# Side-chain replacements in a nanobody modelled against a TNase-like domain

A loop proline, the first of two in a row, marks the site where the starting nanobody sits on its target, a TNase-like domain-containing protein from Actinomycetota. All structures and binding outcomes here are predicted, not measured.

Target: MARRLVGLLLLLASCSAHQVQLTVQAPATFSSEPGGYEDVTVIRVIDGDTVEVRIEAVTPGPGAGFGEVGEEHRVRLIGIDTPETVKPASPVECFGKEASAAAEALLGGQQVRLVKDVEEVDGFERLLRYVYIGDELANARLVANGYAHAYTYPPNVRHSQLFVQLEHDARVGNRGLWSADTCNGED

Starting nanobody: QVQLVETGGGLVQAGGSLRLSCAASGNTFIIIFMGWYRQAPGKQRELVAAIMPGGETYYADSVQGRFTISRDNAKNAVYLQMNSLTPEDTAVYFCNALFFTSRSSRGQEHYWGQGTQVTVSS

The two are predicted to dock like this:
Amino acid sequence: MARRLVGLLLLLASCSAHQVQLTVQAPATFSSEPGGYEDVTVIRVIDGDTVEVRIEAVTPGPGAGFGEVGEEHRVRLIGIDTPETVKPASPVECFGKEASAAAEALLGGQQVRLVKDVEEVDGFERLLRYVYIGDELANARLVANGYAHAYTYPPNVRHSQLFVQLEHDARVGNRGLWSADTCNGED
Amino acid sequence: QVQLVETGGGLVQAGGSLRLSCAASGNTFIIIFMGWYRQAPGKQRELVAAIMPGGETYYADSVQGRFTISRDNAKNAVYLQMNSLTPEDTAVYFCNALFFTSRSSRGQEHYWGQGTQVTVSS
């Protein structure tokens, strides 16, 4: 009597992390900027609205800051606010890890252009910048896909009306954090 | 809801002065950023002056030294003193107030006045 070996096929339950959805494109607004920018490499994504960069080149003009080639800086994305993930003594907010993953997918290791508005740095010495992948405004793409709130803080308001509209569109489209399946607009 | 009431626009000759006023009414217990924007025909709306919660002020380069923003906290009012006016200052001027809701500092609501015409003739 030959014993049949019954191979137990274990079906591994796929615990899929939230898939990043960046299908809504942001406007190509780079050509409307006032001139001047910094070419940078994104070294690290810290969270959904904060990256670390190395400055590779500077094109002079109103959109360029005081950073010099070879310097490494933290950059805070102007006009948006993502759910918190890494702030000490703060709980991880709903959709915070998903927003960080979206920023990583969008910006991680990329060469991008930085454009300043009015202020060089915030109170934490982070560069305040719009971030461009080619002509597309990455700040806006995160809002449009429901990974960030619009966040207006004068005087850095050059794109604030765009961000407010994109947040509205993301909310009525139930995208990202606005979906009932995720956060239902709650943080 | 918050309502913004604007006054003080009009026609003025070049070199003249105007004072714009904007008062917020309604529930105003939330931290407020208040400011003035303007929109000339065929142009995008631009921030002209703002006053931060801590009293720090911002001015667009085109108005620096000629315009002064000020605030009366007791009245929830903001004022724009416009001196040495030129025809390039001709625009609709809008008061804007930005409120943080009770949900979080991220919950922001924008309120706009109806706009007031400023016309500077040569």

Numbering is sequential along each chain. Initially, the binder's CDR1, CDR2 and framework cover the target loop around Pro154, while CDR3 reaches Thr152, helical Val164 and several acidic residues. Each mutant is built from and compared with the working design, the best so far.

(1) In p.Phe33Leu/p.Leu98Phe/p.Arg106Met, CDR1 loses a ring lying against target Tyr153 and Pro154, and CDR3 loses a leucine touching Thr152 and an arginine paired with target Asp81, Glu93 and Asp187. In silico, affinity declines sharply. No reliable pose emerges, so the three effects cannot be separated.

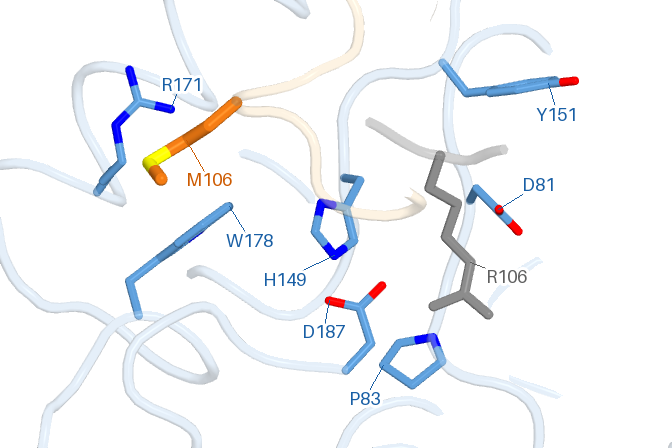
Replacement p.Arg106Met, overlaid on the earlier pose near target Asp81, His149 and Asp187, with the old side chain gray, the new orange and target residues blue. These views use one predicted model apiece and draw its polar contacts as dashes; some don't hold up in repeat predictions, and the text doesn't count them.

(2) Mutant p.Phe33Asn/p.Ser104Arg/p.His110Met alters the same ring, a CDR3 serine grazing target Asp187, and a CDR3 histidine that hydrogen-bonds to target Thr152 and touches Val164. Predicted binding is enhanced, and this becomes the working design. In a shifted pose, Asn33 bonds to the target's Thr152 backbone, Arg104 pairs with its Glu186, and Met110 lies along its helix at Ser160, Gln161 and Val164. Each match plausibly contributes, though none is isolated.

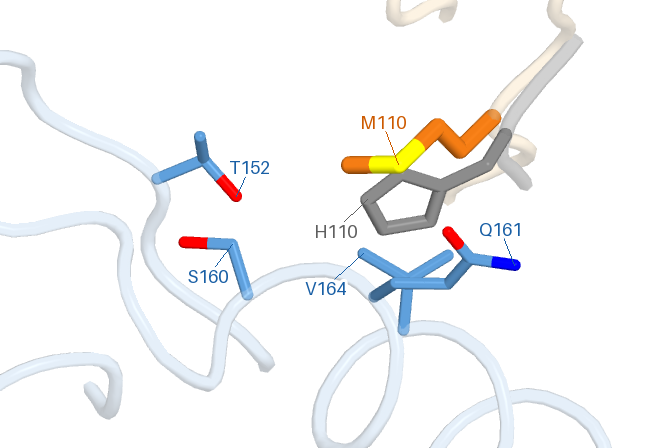
Replacement p.His110Met near target Thr152, Ser160, Gln161 and Val164, with the old binder overlaid on the new pose.

(3) In p.Glu56Val/p.Leu98Phe/p.Gln108Asn, the outgoing CDR2 glutamate bonds to target Tyr153, the leucine now touches Val164, and the CDR3 glutamine bonds to target Ala150, Glu167 and Arg171. The modelled interface is likely far worse, with no dependable pose. A bulky Phe98 or a shortened Asn108 could be responsible.

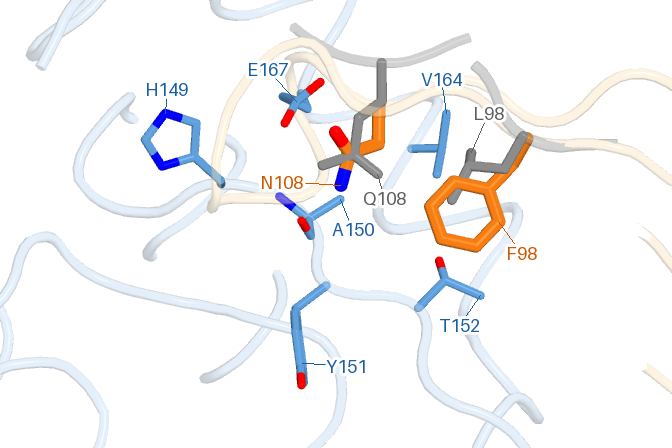
Replacements p.Gln108Asn and p.Leu98Phe, overlaid on the earlier pose near target Ala150, Thr152, Val164 and Glu167.

(4) Mutant p.Leu98Val/p.Ser105Asp/p.Arg106Phe changes that leucine, a CDR3 serine brushing target Trp178 and Gly185, and the arginine engaging target Asp81, His149 and Asp187. The change seems to do little to predicted binding and is not kept. Val98 touches target Thr152, while Asp105 rests on Trp178 and Gly185 and bonds through its backbone to His149. These contacts may offset the salt bridges that Phe106 cannot make.

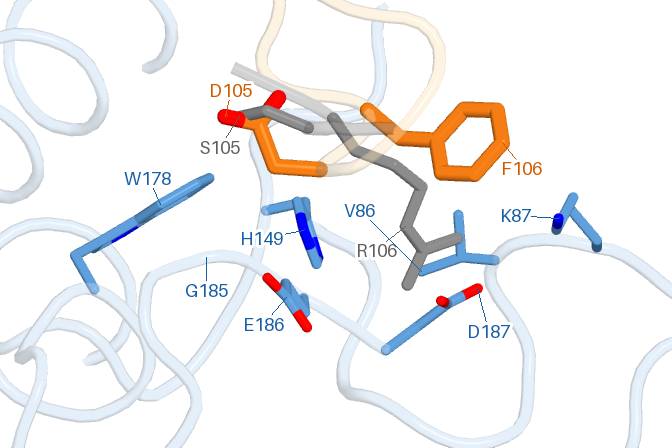
Replacements p.Arg106Phe and p.Ser105Asp near target His149, Trp178, Gly185 and Asp187.

(5) Alone, p.Leu98His replaces the leucine against target Val164. It yields a binder predicted to grip far less firmly. His98 meets target Thr152 instead, and binder Arg106 loses its bond to His149. A polar ring probably fits this spot less well than an aliphatic chain.

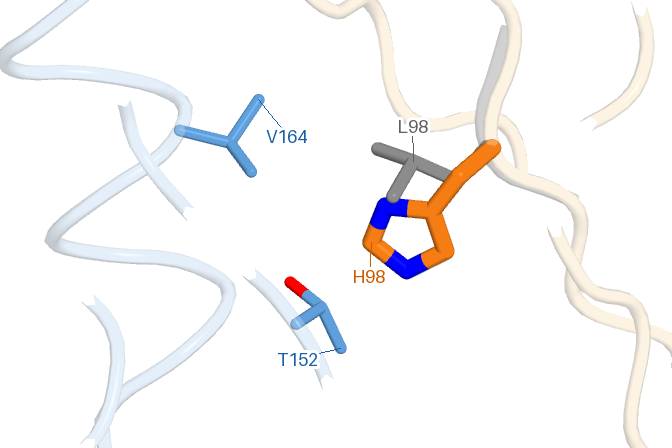
Replacement p.Leu98His near target Thr152 and Val164.

(6) Mutant p.Leu98Asp/p.Arg104Tyr/p.Gly107Thr alters the leucine again, the partner of target Glu186, and a CDR3 glycine skimming target Glu167, Arg171 and Trp178. Computed affinity falls steeply. Asp98 touches target Thr152, Tyr104 finds no lasting partner, and Thr107 makes only glancing contacts. Burying a carboxylate and losing a salt bridge may both be costly.

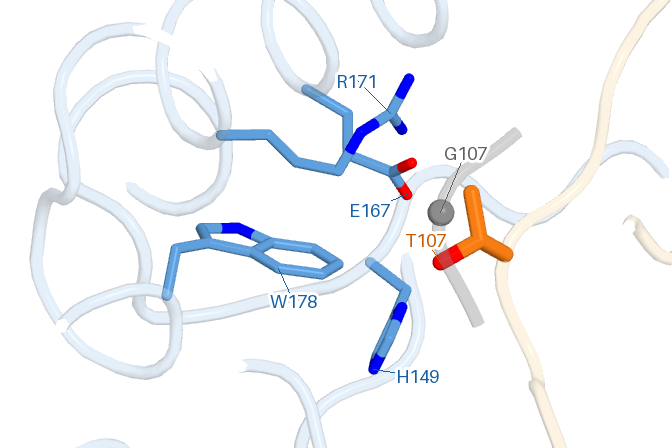
Replacement p.Gly107Thr near target His149, Glu167, Arg171 and Trp178.

(7) In p.Gly107Tyr, only that lightly contacting glycine changes. Predicted binding is greatly diminished. Tyr107 packs against target Glu167, Arg171 and Trp178 and bonds to Arg171, but binder Asn33, Glu56 and Arg104 lose their polar links. The ring may gain its contacts by displacing the rest of the binder.

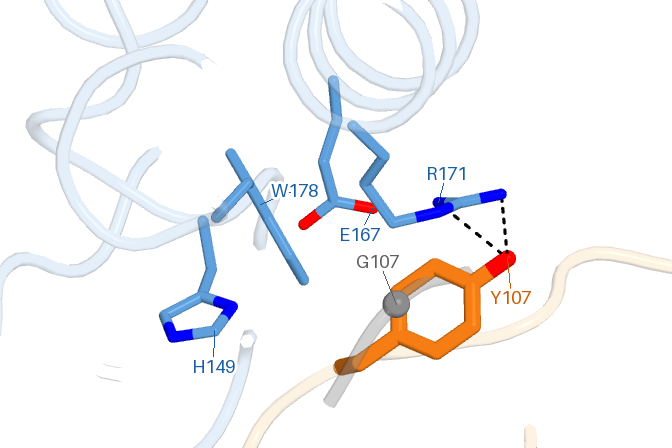
Replacement p.Gly107Tyr near target Glu167, Arg171 and Trp178.

(8) Mutant p.Gly107Asp puts a small acid at the same position, beside target Glu167 and Arg171. The predicted interface is likely much poorer, and no pose is trustworthy. With two such different side chains disfavored, the loop probably needs glycine's small size or backbone freedom.

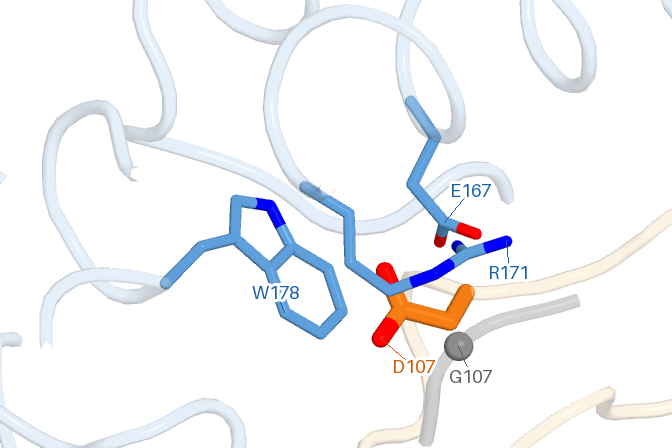
Replacement p.Gly107Asp, overlaid on the earlier pose near target Glu167, Arg171 and Trp178.

(9) Mutant p.Arg104Gly/p.Gly107Phe/p.Glu109Gln alters the partner of target Glu186, the glycine, and a CDR3 glutamate that bonds to target His168 and pairs with Arg171. The change seems to hurt predicted binding badly, leaving no settled pose. Two charge pairs are removed, although a ring at 107 might alone explain the result.

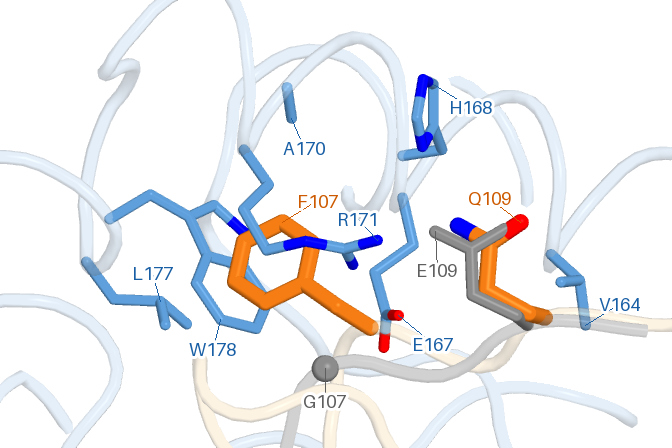
Replacements p.Gly107Phe and p.Glu109Gln, overlaid on the earlier pose near target His168, Arg171 and Trp178.

(10) In p.Tyr58Asp/p.Thr101Asn/p.Glu109Arg, the outgoing residues are a CDR2 tyrosine on target Pro155, a CDR3 threonine grazing target Arg171, and that arginine's glutamate partner. The resulting binder is expected to hold far less firmly and has no reliable pose. Lost ring-on-proline packing and repulsion between arginines are both plausible causes.

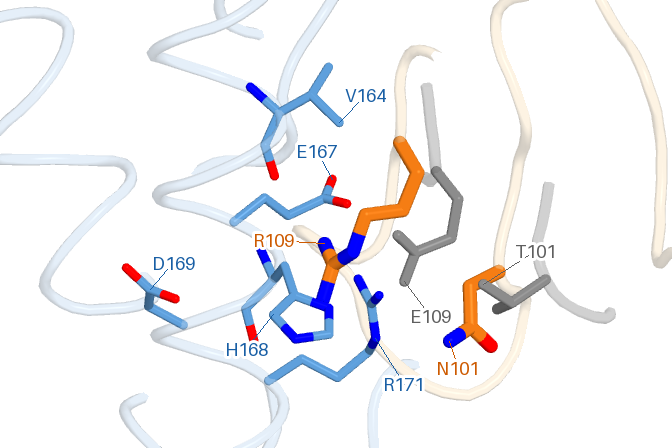
Replacements p.Glu109Arg and p.Thr101Asn, overlaid on the earlier pose near target Glu167, His168 and Arg171.

(11) Mutant p.Phe99Ser replaces a CDR3 ring with no persistent target contact. In silico, affinity drops sharply, and no convincing pose remains. Contacts do not explain this; the ring may support the loop's shape.

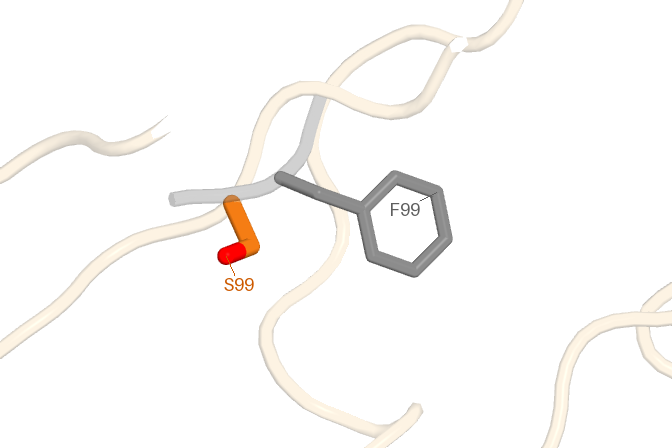
Replacement p.Phe99Ser, with no target residue close enough to draw.

(12) Mutant p.Ile32Glu replaces a CDR1 residue that also lacks a steady partner. Predicted binding is enhanced, and the working design takes Glu32. The glutamate likewise stays off the target, while binder Leu47 gains contact with target Pro154 and binder Arg106 loses a backbone bond to Gly185. These small changes offer no clear explanation.

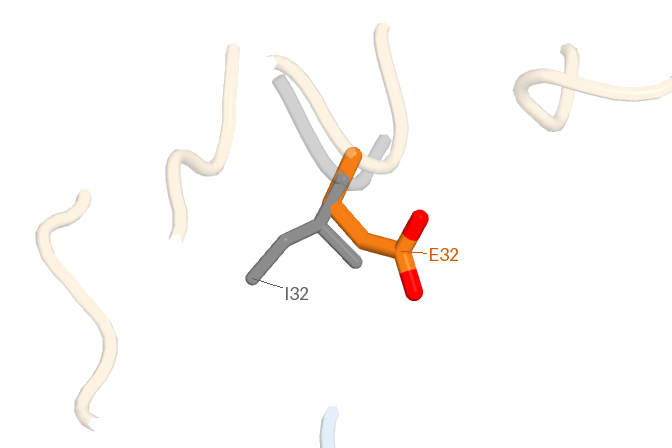
Replacement p.Ile32Glu, with no target residue close enough to draw.

(13) Mutant p.Thr101Trp/p.Arg106His/p.Gln108His alters the threonine near target Arg171, the arginine on target Asp81 and His149, and the glutamine whose backbone bonds to target Glu167 and Arg171. The computed interface is likely far worse, without a dependable pose. Three new rings may crowd CDR3.

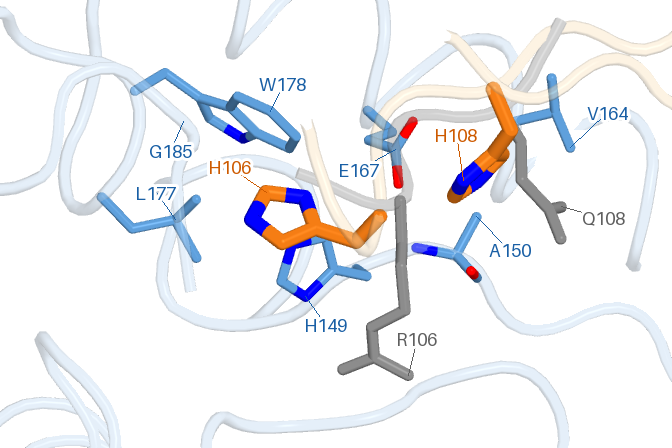
Replacements p.Arg106His and p.Gln108His, overlaid on the earlier pose near target His149, Glu167 and Trp178.

(14) In p.Gly54Asp, a CDR2 glycine with no regular target contact becomes an acid. The change seems to leave predicted binding about level and is not adopted. Asp54 gains no partner and probably faces solvent.

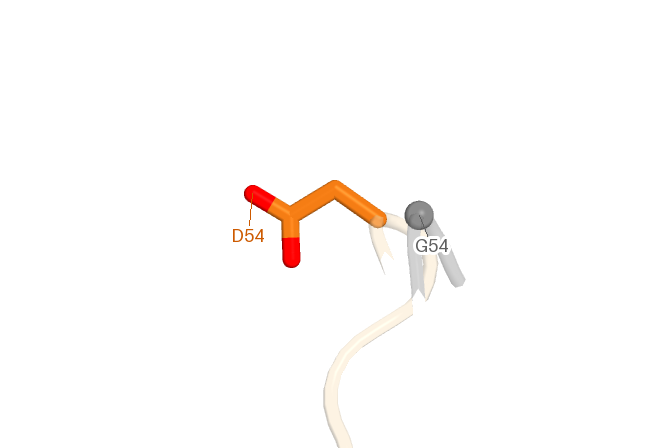
Replacement p.Gly54Asp, with no target residue close enough to draw.

(15) Mutant p.Asn33Val/p.Ser105Asp/p.Arg106Gln replaces the asparagine bonded to target Thr152, the serine near target Trp178, and the partner of target Asp81. The modelled grip is much weaker. Val33 touches target Pro154, Asp105 has no lasting contact, and Gln106 meets target Trp178 and bonds to Asp187. Valine's side chain cannot hydrogen-bond, which may matter, since mutant 4 kept Asn33 and tolerated changes at both other positions.

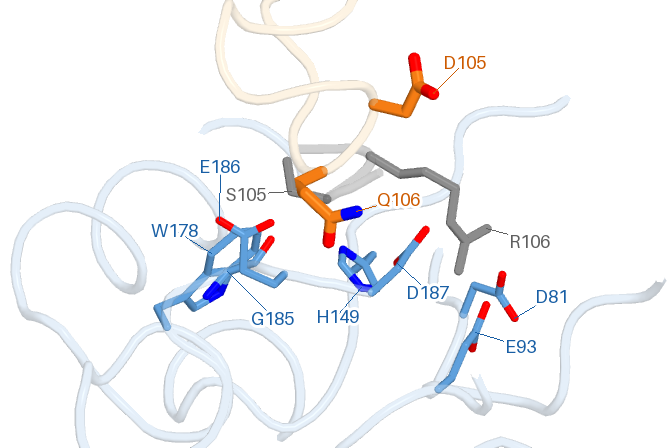
Replacements p.Arg106Gln and p.Ser105Asp near target Asp81, Trp178 and Asp187.

(16) In p.Glu56Lys/p.Leu98Ile/p.Phe100Arg, the outgoing glutamate bonds to target Tyr153, the leucine currently touches target Thr152, and the CDR3 phenylalanine has no steady partner. In silico, affinity improves, and all three replacements enter the working design. Lys56 only brushes Tyr153, Ile98 keeps the Thr152 contact, and Arg100 remains unpaired. Binder Gln108 gains a bond to the Thr152 backbone, perhaps reflecting better seating, but no single replacement can be credited.

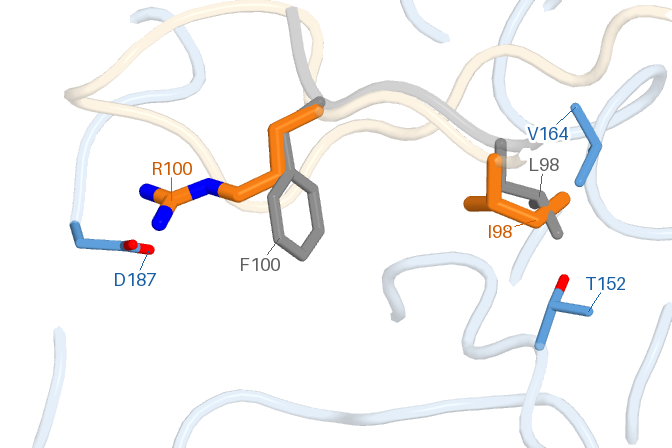
Replacements p.Leu98Ile and p.Phe100Arg near target Thr152, Val164 and Asp187.

(17) Mutant p.Glu109Asp shortens the acid paired with target Arg171. Predicted binding is preserved, and the working design retains glutamate. Asp109 makes the same salt bridge, suggesting that charge matters more than length here.

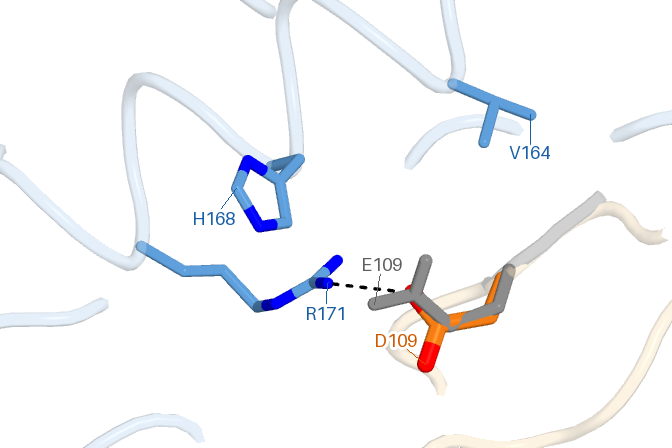
Replacement p.Glu109Asp near target Val164, His168 and Arg171.

(18) Mutant p.Asn33Gly/p.Gly107Arg/p.Glu109Thr alters the asparagine on target Thr152 and Pro154, the glycine near target Trp178, and the acid facing target Arg171. The predicted interface is likely far worse. The pose shifts, Gly33 and Thr109 lose touch with the target, and Arg107 makes only slight contacts. A new salt bridge from binder Lys56 to target Glu119 apparently cannot offset these changes.

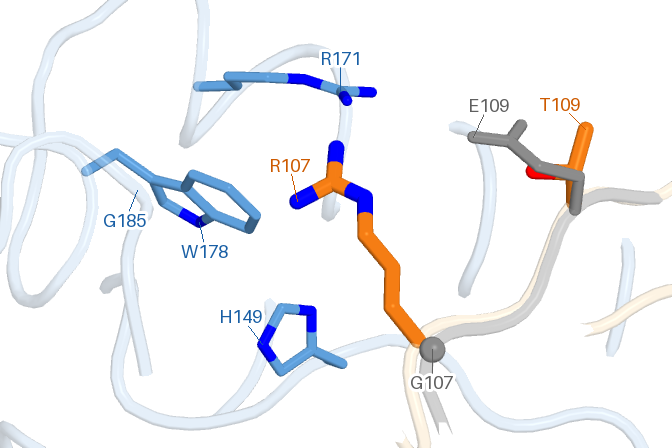
Replacements p.Gly107Arg and p.Glu109Thr near target His149, Arg171 and Trp178, with the old binder overlaid on the new pose.

The best design overall is mutant 16, carrying p.Ile32Glu/p.Phe33Asn/p.Glu56Lys/p.Leu98Ile/p.Phe100Arg/p.Ser104Arg/p.His110Met. Its interface is confidently modelled, and it is predicted to bind far better than the start.

Final nanobody: QVQLVETGGGLVQAGGSLRLSCAASGNTFIIENMGWYRQAPGKQRELVAAIMPGGKTYYADSVQGRFTISRDNAKNAVYLQMNSLTPEDTAVYFCNAIFRTSRRSRGQEMYWGQGTQVTVSS

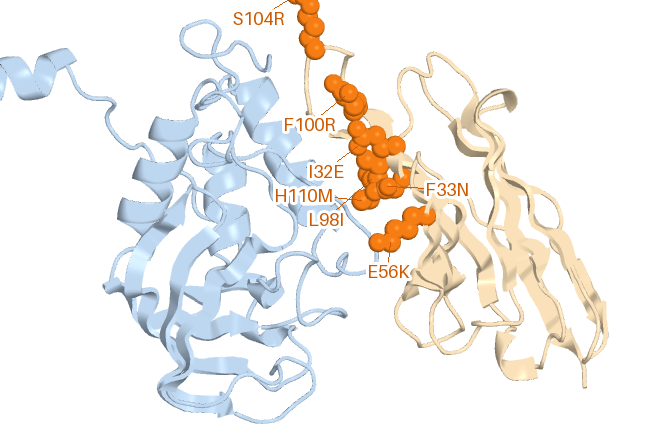
The final complex, with the target pale blue, the binder pale orange and side chains differing from the start as orange spheres.

The predictions favor covering the target's Tyr153–Val157 loop with nonpolar and aromatic groups, here binder Tyr37, Leu47, Ala50, Met52 and Tyr58. Target Thr152 suits amide hydrogen bonds from binder Asn33 and Gln108, beside an aliphatic residue at 98, and the helix around target Val164 accommodates binder Met110. Charges are best matched locally: an acid at binder 109 for target Arg171, Arg104 for target Glu186, and Arg106 for target Asp81, Glu93 and Asp187, although that last pairing is dispensable in one combination. Most of these preferences rest on combined replacements. The clearest things to avoid, each tested alone, are histidine at binder 98, tyrosine or aspartate in place of Gly107, and serine in place of Phe99, even though that ring makes no steady contact with the target.